# Interface edits in a minibinder against a HicB-like antitoxin domain

The target is a HicB-like antitoxin domain-containing protein of a toxin-antitoxin system from Chloroflexota.

Target sequence: MTFSGVRARKAMTDDERERLIQEIVARPYRKVISGDDMEGYLAEAPELPGCVTAGATVDEALEMLRDAMEGWIECALAAGDPIPEPEATCA

Starting minibinder: NNDKREEVEKFIRLMERILEKLAEEAEFASEFLERMKEKAKEAIEKGLSREKVREIMLEIAREMQEETAEFHKPQLKTLKKAFERQ

Structure prediction before any mutation:
């Protein structure tokens, strides 16, 4: 990794943006999983409106949910939209 | 052939569940769901593969992205990721 002192002063690099996404997604957002092995599992992050996905297993649904949350955050950052804070950090 | 049809039906049902959940709070998802149900019926009757159905779902997503407000783009991105990885 290059030191950011030369590049980051003007604009966020792809590496810096990715690190920000990972920092935000690591916050304690609620995750809700529902379903069963026959029909599959739905997963959502209710504090990120519309962040919903699915998987064949619970583990798969959680992996898909993390990916969906990263995409949600990326789109919000690109649009300059506020990103909701998890309810746990507001308490 | 029967196994292939069942695989496609499970994939479609899973995508429908995602859209039904979104439709509880976003009207664009109700229209997406309508378009998907119409195309899914046709796809099952024609015996289309899961890969072809995935392509159809991604096409609907591109159309909706052009028609929907900017603030819905994160939801559409998560849908596209779900369609691609299933």

All structures and outcomes here are computed rather than measured, and real binding may differ.

## Lys21→Arg + Leu22→His + Glu25→Met + Gln86→Tyr

Lys21→Arg + Leu22→His + Glu25→Met + Gln86→Tyr is predicted to bind worse than the starting design, which remains the incumbent. In the binder's first helix, Arg21 preserves the salt bridge to target Glu44, but the more polar His22 gives up leucine's contact with target Val52, which Met25 only grazes. At the binder's C-terminus, Tyr86 trades a hydrogen bond to the backbone of target Ala54 for contact with target Glu60. Either loss could contribute.

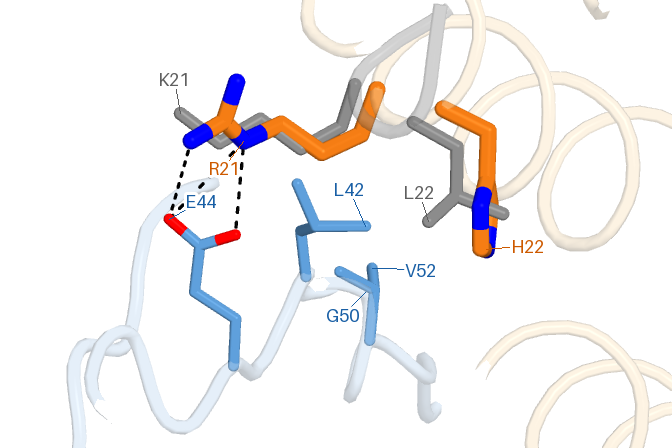
Lys21→Arg and Leu22→His near target Leu42, Glu44, Gly50 and Val52, with old side chains gray, new ones orange and target residues blue. In every panel, a dashed line is a polar contact in that particular model; the text goes by what most predictions agree on, which may be fewer bonds.

## Leu22→Met + Glu25→Lys + Gln86→Ala

The calculation strongly disfavors Leu22→Met + Glu25→Lys + Gln86→Ala. No reliable binding mode emerges, so contacts cannot explain the result. The edits do disturb both leucine's fit against target Gly50 and Val52 and glutamine's hydrogen bond to the target backbone.

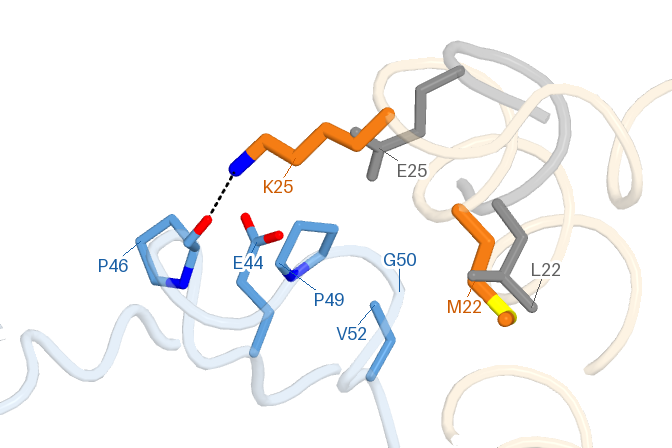
Leu22→Met and Glu25→Lys with target Glu44, Pro49, Gly50 and Val52.

## Ile18→Leu + Thr78→Arg + Arg85→Leu

Ile18→Leu + Thr78→Arg + Arg85→Leu leaves predicted binding about the same and is not kept. Leu18 stays on the target's strands, exchanging Ala54 for Leu42. In the binder's fourth helix, Arg78 retains threonine's contacts with target Ala68 and Trp72, while Leu85 still meets target Met64 but cannot pair with target Asp67. A new salt bridge from binder Arg13 to target Glu39 may compensate.

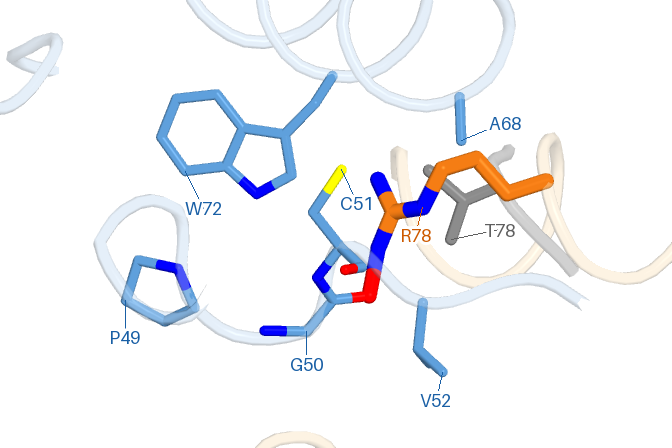
Thr78→Arg with target Gly50, Cys51, Ala68 and Trp72.

## Gln75→Asn + Arg85→Lys + Gln86→Tyr

Gln75→Asn + Arg85→Lys + Gln86→Tyr is expected to hurt. Lys85 maintains the salt bridge to target Asp67, and Tyr86 lies against target Ala54, Gly55 and Met64. However, the glutamines' hydrogen bonds to the backbone of target Pro49 and Ala54 disappear, and binder Thr78 leaves target Trp72. The added packing apparently does not make up the difference.

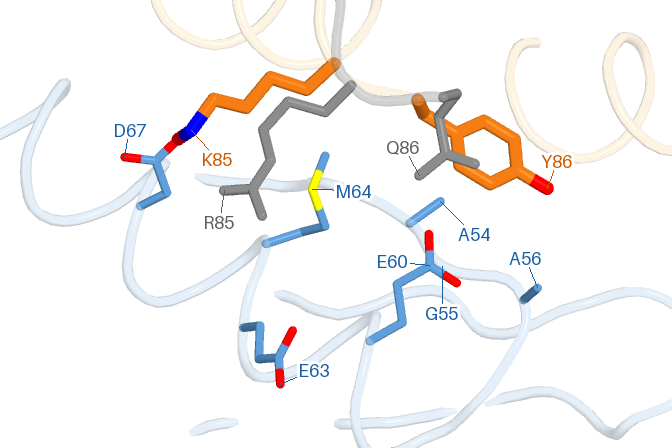
Gln86→Tyr and Arg85→Lys with target Ala54, Gly55, Met64 and Asp67.

## Arg17→Gly + Ile18→Leu + Gln75→Met

With Arg17→Gly + Ile18→Leu + Gln75→Met, predicted binding is far worse. Glycine removes arginine's hydrogen bonds to the backbone of target Glu39 and Gly40, offers almost no packing, and may destabilize the first helix. Leu18 loses target Ala54, while Met75 keeps target Gly50 but forfeits the hydrogen bond to target Pro49.

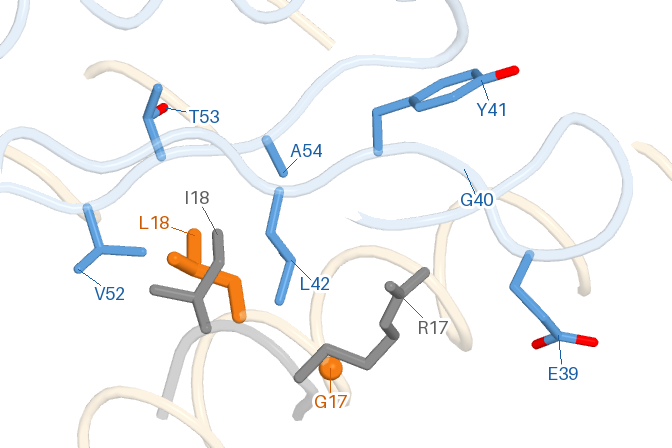
Ile18→Leu and Arg17→Gly with target Glu39, Gly40, Leu42 and Val52 to Ala54.

## Lys10→Ile + Arg17→Glu + Lys73→Arg + Lys81→Arg

Lys10→Ile + Arg17→Glu + Lys73→Arg + Lys81→Arg is disfavored by the calculation. Arg81 supplements lysine's salt bridge to target Asp67 with a hydrogen bond to its backbone and a bridge to target Glu74. Ile10 and Arg73 scarcely reach the target. The likelier liability is Glu17, which abandons arginine's hydrogen bonds and brings negative charge toward an acidic target loop.

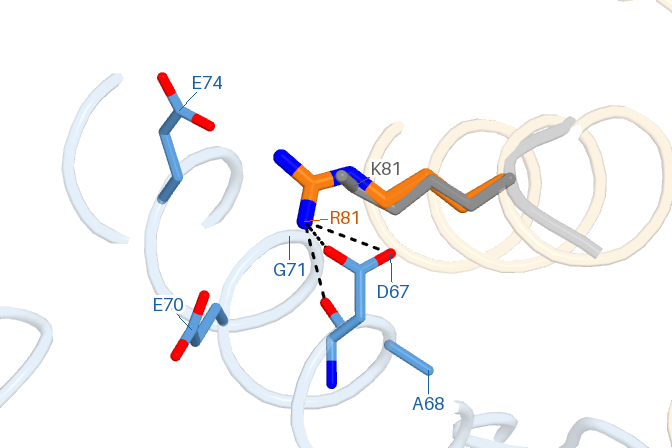
Lys81→Arg with target Asp67, Gly71 and Glu74.

## Arg17→Gln + Ala82→Met + Arg85→Gln

The candidate carrying Arg17→Gln + Ala82→Met + Arg85→Gln is predicted to bind worse. Met82 reaches target Thr53 and Ala54 more fully than alanine does. Gln17, though, rests on target Leu42 without arginine's hydrogen bonds, and neutral Gln85 loses the salt bridge to target Asp67. These losses may outweigh the extra packing.

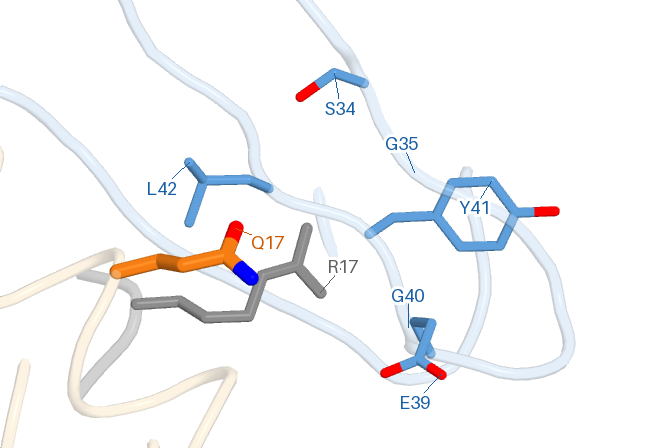
Arg17→Gln with target Glu39, Gly40, Tyr41 and Leu42.

## Arg17→Ser + Lys77→Tyr + Gln86→Thr

Arg17→Ser + Lys77→Tyr + Gln86→Thr is expected to hurt binding. The shorter Ser17 and Thr86 both lose their predecessors' hydrogen bonds to the target backbone. Tyr77 covers target Gly71 and Cys75, as lysine does, but lacks the charge to pair with target Glu74. Binder Lys81 also releases target Asp67, so the cost may be shared widely.

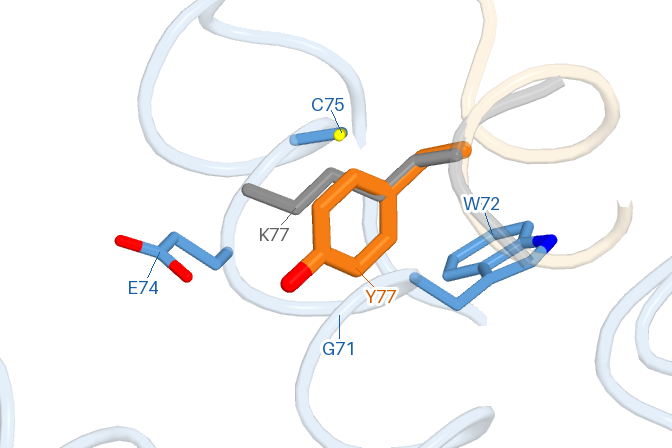
Lys77→Tyr with target Gly71, Trp72, Glu74 and Cys75.

## Lys21→Ile + Pro74→Leu + Lys77→Tyr + Lys81→Ile

Predicted binding is far worse for Lys21→Ile + Pro74→Leu + Lys77→Tyr + Lys81→Ile, and the complex is too uncertain to interpret. The replaced lysines pair with target Glu44, Glu74 and Asp67 in the incumbent, and the proline sits against target Trp72 and Cys75. Stripping so much complementary charge is a plausible cause.

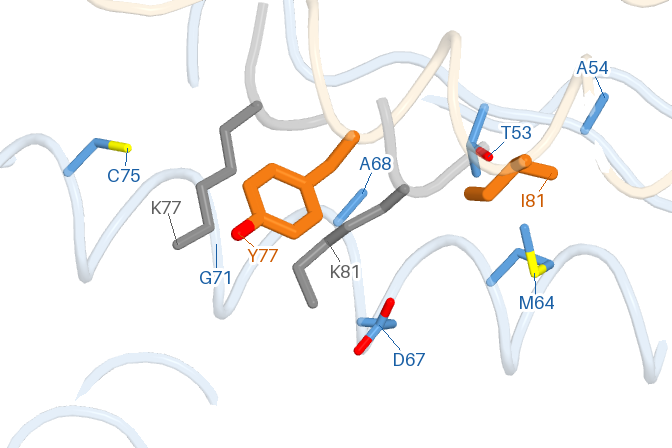
Lys77→Tyr and Lys81→Ile, overlaid on the earlier design's pose, with target Asp67, Gly71 and Cys75.

## Arg17→Met + Arg54→Lys + Gln75→Met + Lys77→Glu

Arg17→Met + Arg54→Lys + Gln75→Met + Lys77→Glu is predicted to bind better and becomes the incumbent. Met17 lays its flexible nonpolar chain across target Gly40, Tyr41 and Leu42. This broader packing may replace arginine's hydrogen bonds in a way that glycine, glutamate, glutamine and serine do not, although no edit is isolated. Met75 and Glu77 touch target Gly50 and Cys75, respectively, but give up polar interactions, and binder Lys81 loses its salt bridge. Binder Lys54 lies outside the interface.

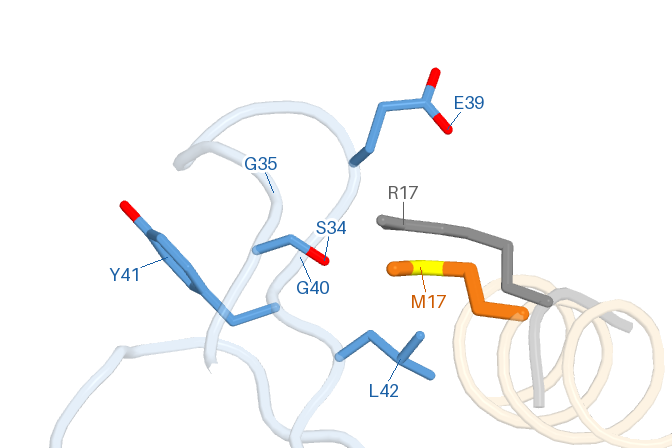
Arg17→Met with target Gly40, Tyr41 and Leu42.

## Lys39→Val + Phe71→Glu + Lys81→Arg

The calculation favors Lys39→Val + Phe71→Glu + Lys81→Arg, and all three edits are carried forward. Where Lys81 only contacts target Gly71, arginine's broad charged group also bridges target Asp67 and Glu74. This is the most visible explanation, and it suggests that other edits masked Arg81 in its earlier appearance. Binder Val39 and Glu71 make no lasting target contact but could act through the fold.

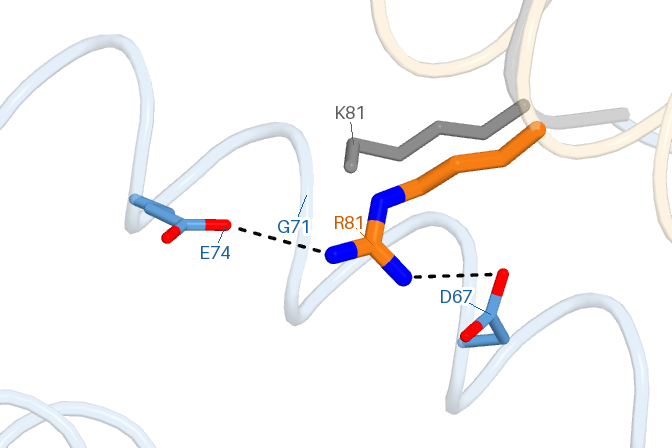
Lys81→Arg with target Asp67, Gly71 and Glu74.

## Thr78→Phe + Arg81→Tyr + Arg85→Lys

Thr78→Phe + Arg81→Tyr + Arg85→Lys is predicted to bind worse than the new incumbent. Phe78 gains target Cys51 and Val52, but binder Ile18 and Pro74 lose contacts nearby, perhaps displaced by the ring. Tyr81 cannot form arginine's salt bridges and Lys85 withdraws from target Asp67, leaving the acidic face of the target helix without these partners.

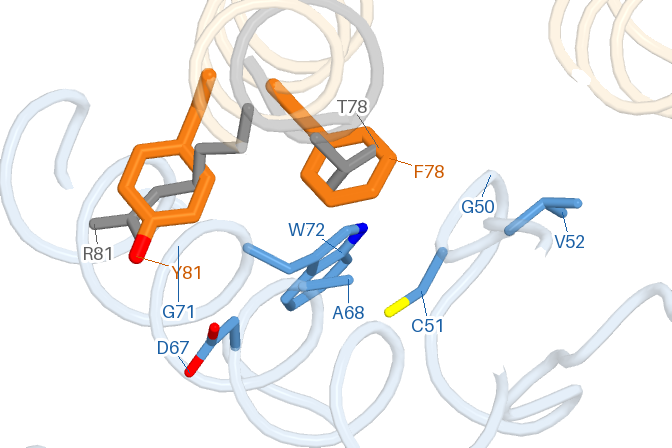
Thr78→Phe and Arg81→Tyr with target Cys51, Val52, Asp67, Ala68 and Trp72.

## Lys10→Trp + Leu14→Ala + Glu77→Met

Lys10→Trp + Leu14→Ala + Glu77→Met is expected to hurt. Trp10 spreads from target Ala56 onto Gly40 and Gly55, and Met77 adds target Cys75. Ala14, however, is too short to maintain leucine's packing against target Ala54 and Gly55. Gains at the rim seemingly cannot offset this thinner hydrophobic contact.

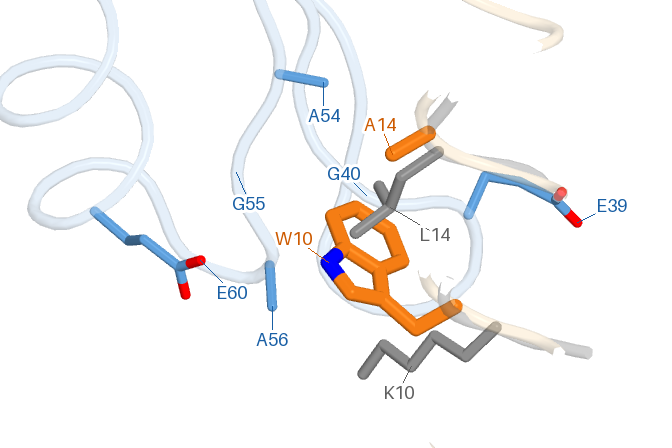
Lys10→Trp and Leu14→Ala with target Gly40, Ala54, Gly55 and Ala56.

## Leu22→His + Lys73→Leu + Thr78→Trp

For Leu22→His + Lys73→Leu + Thr78→Trp, the calculation gives far worse binding. His22 again loses target Val52, and Leu73 has no stable target contact. Trp78 shifts from target Ala68 toward Gly50 and Gly71, while binder Pro74 separates from target Trp72 and Cys75. As with phenylalanine, a rigid ring may wedge the surfaces apart where flexible arginine can adapt.

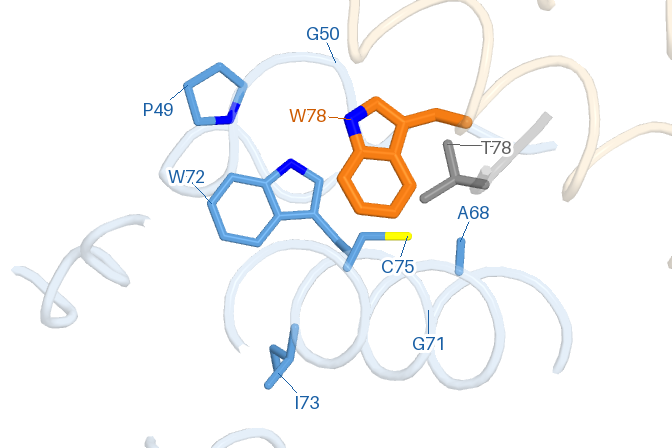
Thr78→Trp with target Gly50, Ala68, Gly71 and Trp72.

## Lys10→Arg + Lys21→Arg + Ala82→Phe

Lys10→Arg + Lys21→Arg + Ala82→Phe is expected to help, and this candidate takes over as incumbent. Arg21 restores the salt bridge to target Glu44, which lysine has by now lost, while still lying against target Leu42 and Val52. Phe82 turns alanine's marginal contact with target Met64 into hydrophobic packing, and binder Thr78 gains a hydrogen bond to the backbone of target Gly50. Together these may outweigh Arg10's looser contact with target Ala56 and the loss of binder Gln86's hydrogen bonds.

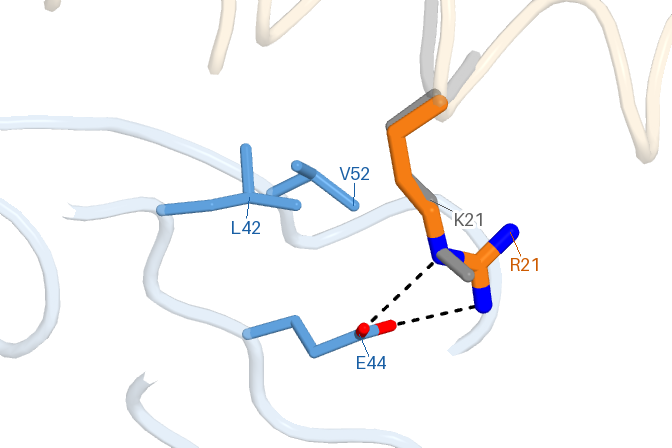
Lys21→Arg with target Leu42, Glu44 and Val52.

## Arg50→Lys + Lys54→Arg + Glu71→Tyr + Thr78→Ser

Arg50→Lys + Lys54→Arg + Glu71→Tyr + Thr78→Ser makes little predicted difference and is not adopted. Only position 78 touches the target. Serine lacks threonine's methyl group and loses target Cys51 and Trp72, but its hydroxyl finds the backbone of target Ala68 in place of Gly50, perhaps an adequate exchange.

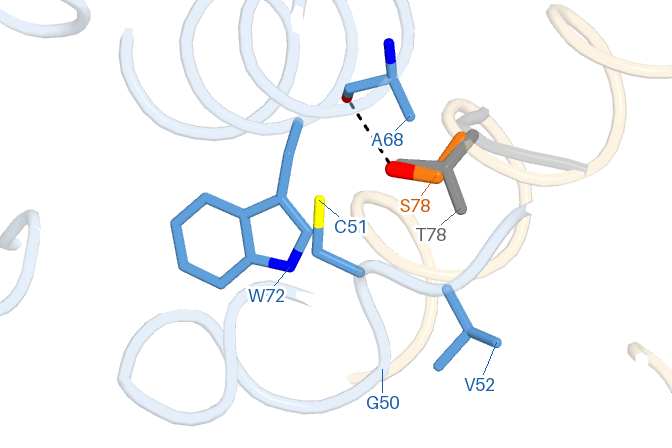
Thr78→Ser with target Gly50, Cys51, Ala68 and Trp72.

## Arg21→Glu + Leu22→Asp + Phe82→Gly

Arg21→Glu + Leu22→Asp + Phe82→Gly is strongly disfavored, with no dependable arrangement of the complex. In the incumbent's geometry, Glu21 would face the like charge of target Glu44, Asp22 would put charge against nonpolar target Val52, and Gly82 would uncover target Met64. Any of these could be responsible.

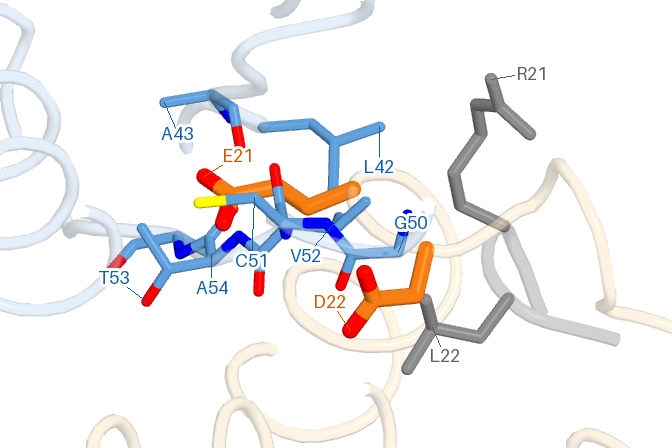
Arg21→Glu and Leu22→Asp, overlaid on the earlier design's pose, with target Leu42, Gly50 and Val52.

## Glu24→Lys + Leu58→Ile + Thr78→Ser

Predicted binding is essentially unchanged by Glu24→Lys + Leu58→Ile + Thr78→Ser, so the incumbent stands. Binder Lys24 and Ile58 stay clear of the target, while binder Arg81 adds a salt bridge to target Glu70. Ser78 again hydrogen-bonds to the backbone of target Ala68, supporting the inference that either small hydroxyl side chain suits this site.

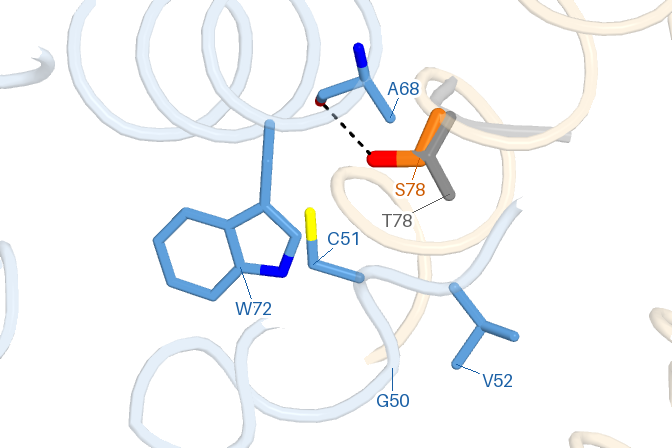
Thr78→Ser with target Gly50, Cys51, Ala68 and Trp72.

## The final design and the target's preferences

The best design is the one completed by Lys10→Arg + Lys21→Arg + Ala82→Phe. It also carries Met17, Val39, Lys54, Glu71, Met75, Glu77 and Arg81, and is predicted to bind far better than the start, with a confidently modelled interface.

Final sequence: NNDKREEVERFIRLMEMILERLAEEAEFASEFLERMKEVAKEAIEKGLSREKVKEIMLEIAREMQEETAEEHKPMLETLKRFFERQ

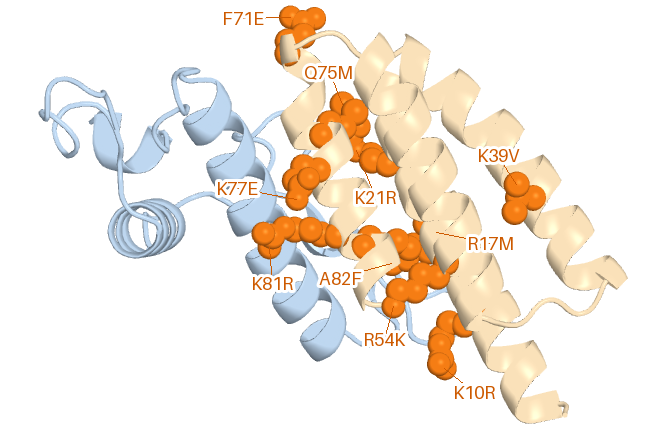
The final complex, with the target pale blue, the binder pale orange and side chains that differ from the start as orange spheres.

Because edits always come in groups, individual preferences remain inferences. On the binder's first helix, the predictions favor nonpolar Leu14, Met17, Ile18 and Leu22 covering the target's strands and adjoining loops, around Gly40 to Leu42 and Gly50 to Gly55. Beside them, Arg21 pairs with target Glu44.

On the fourth helix, they favor compact Pro74 against target Trp72 and Cys75, threonine or serine at 78, hydrophobic Phe82 against target Met64, and Arg81 between target Asp67 and Glu74. Met75 and Arg85 add packing at target Gly50 and Met64, respectively. Binder Glu70 and Glu77 remain near the like charges of target Asp81 and Glu74, so they are better read as tolerated than as beneficial.

The predictions argue against candidates that shrink Leu14, replace Leu22, put glycine or shorter polar residues at 17, place aromatic rings at 78, or remove the positive charge at 21 or 81.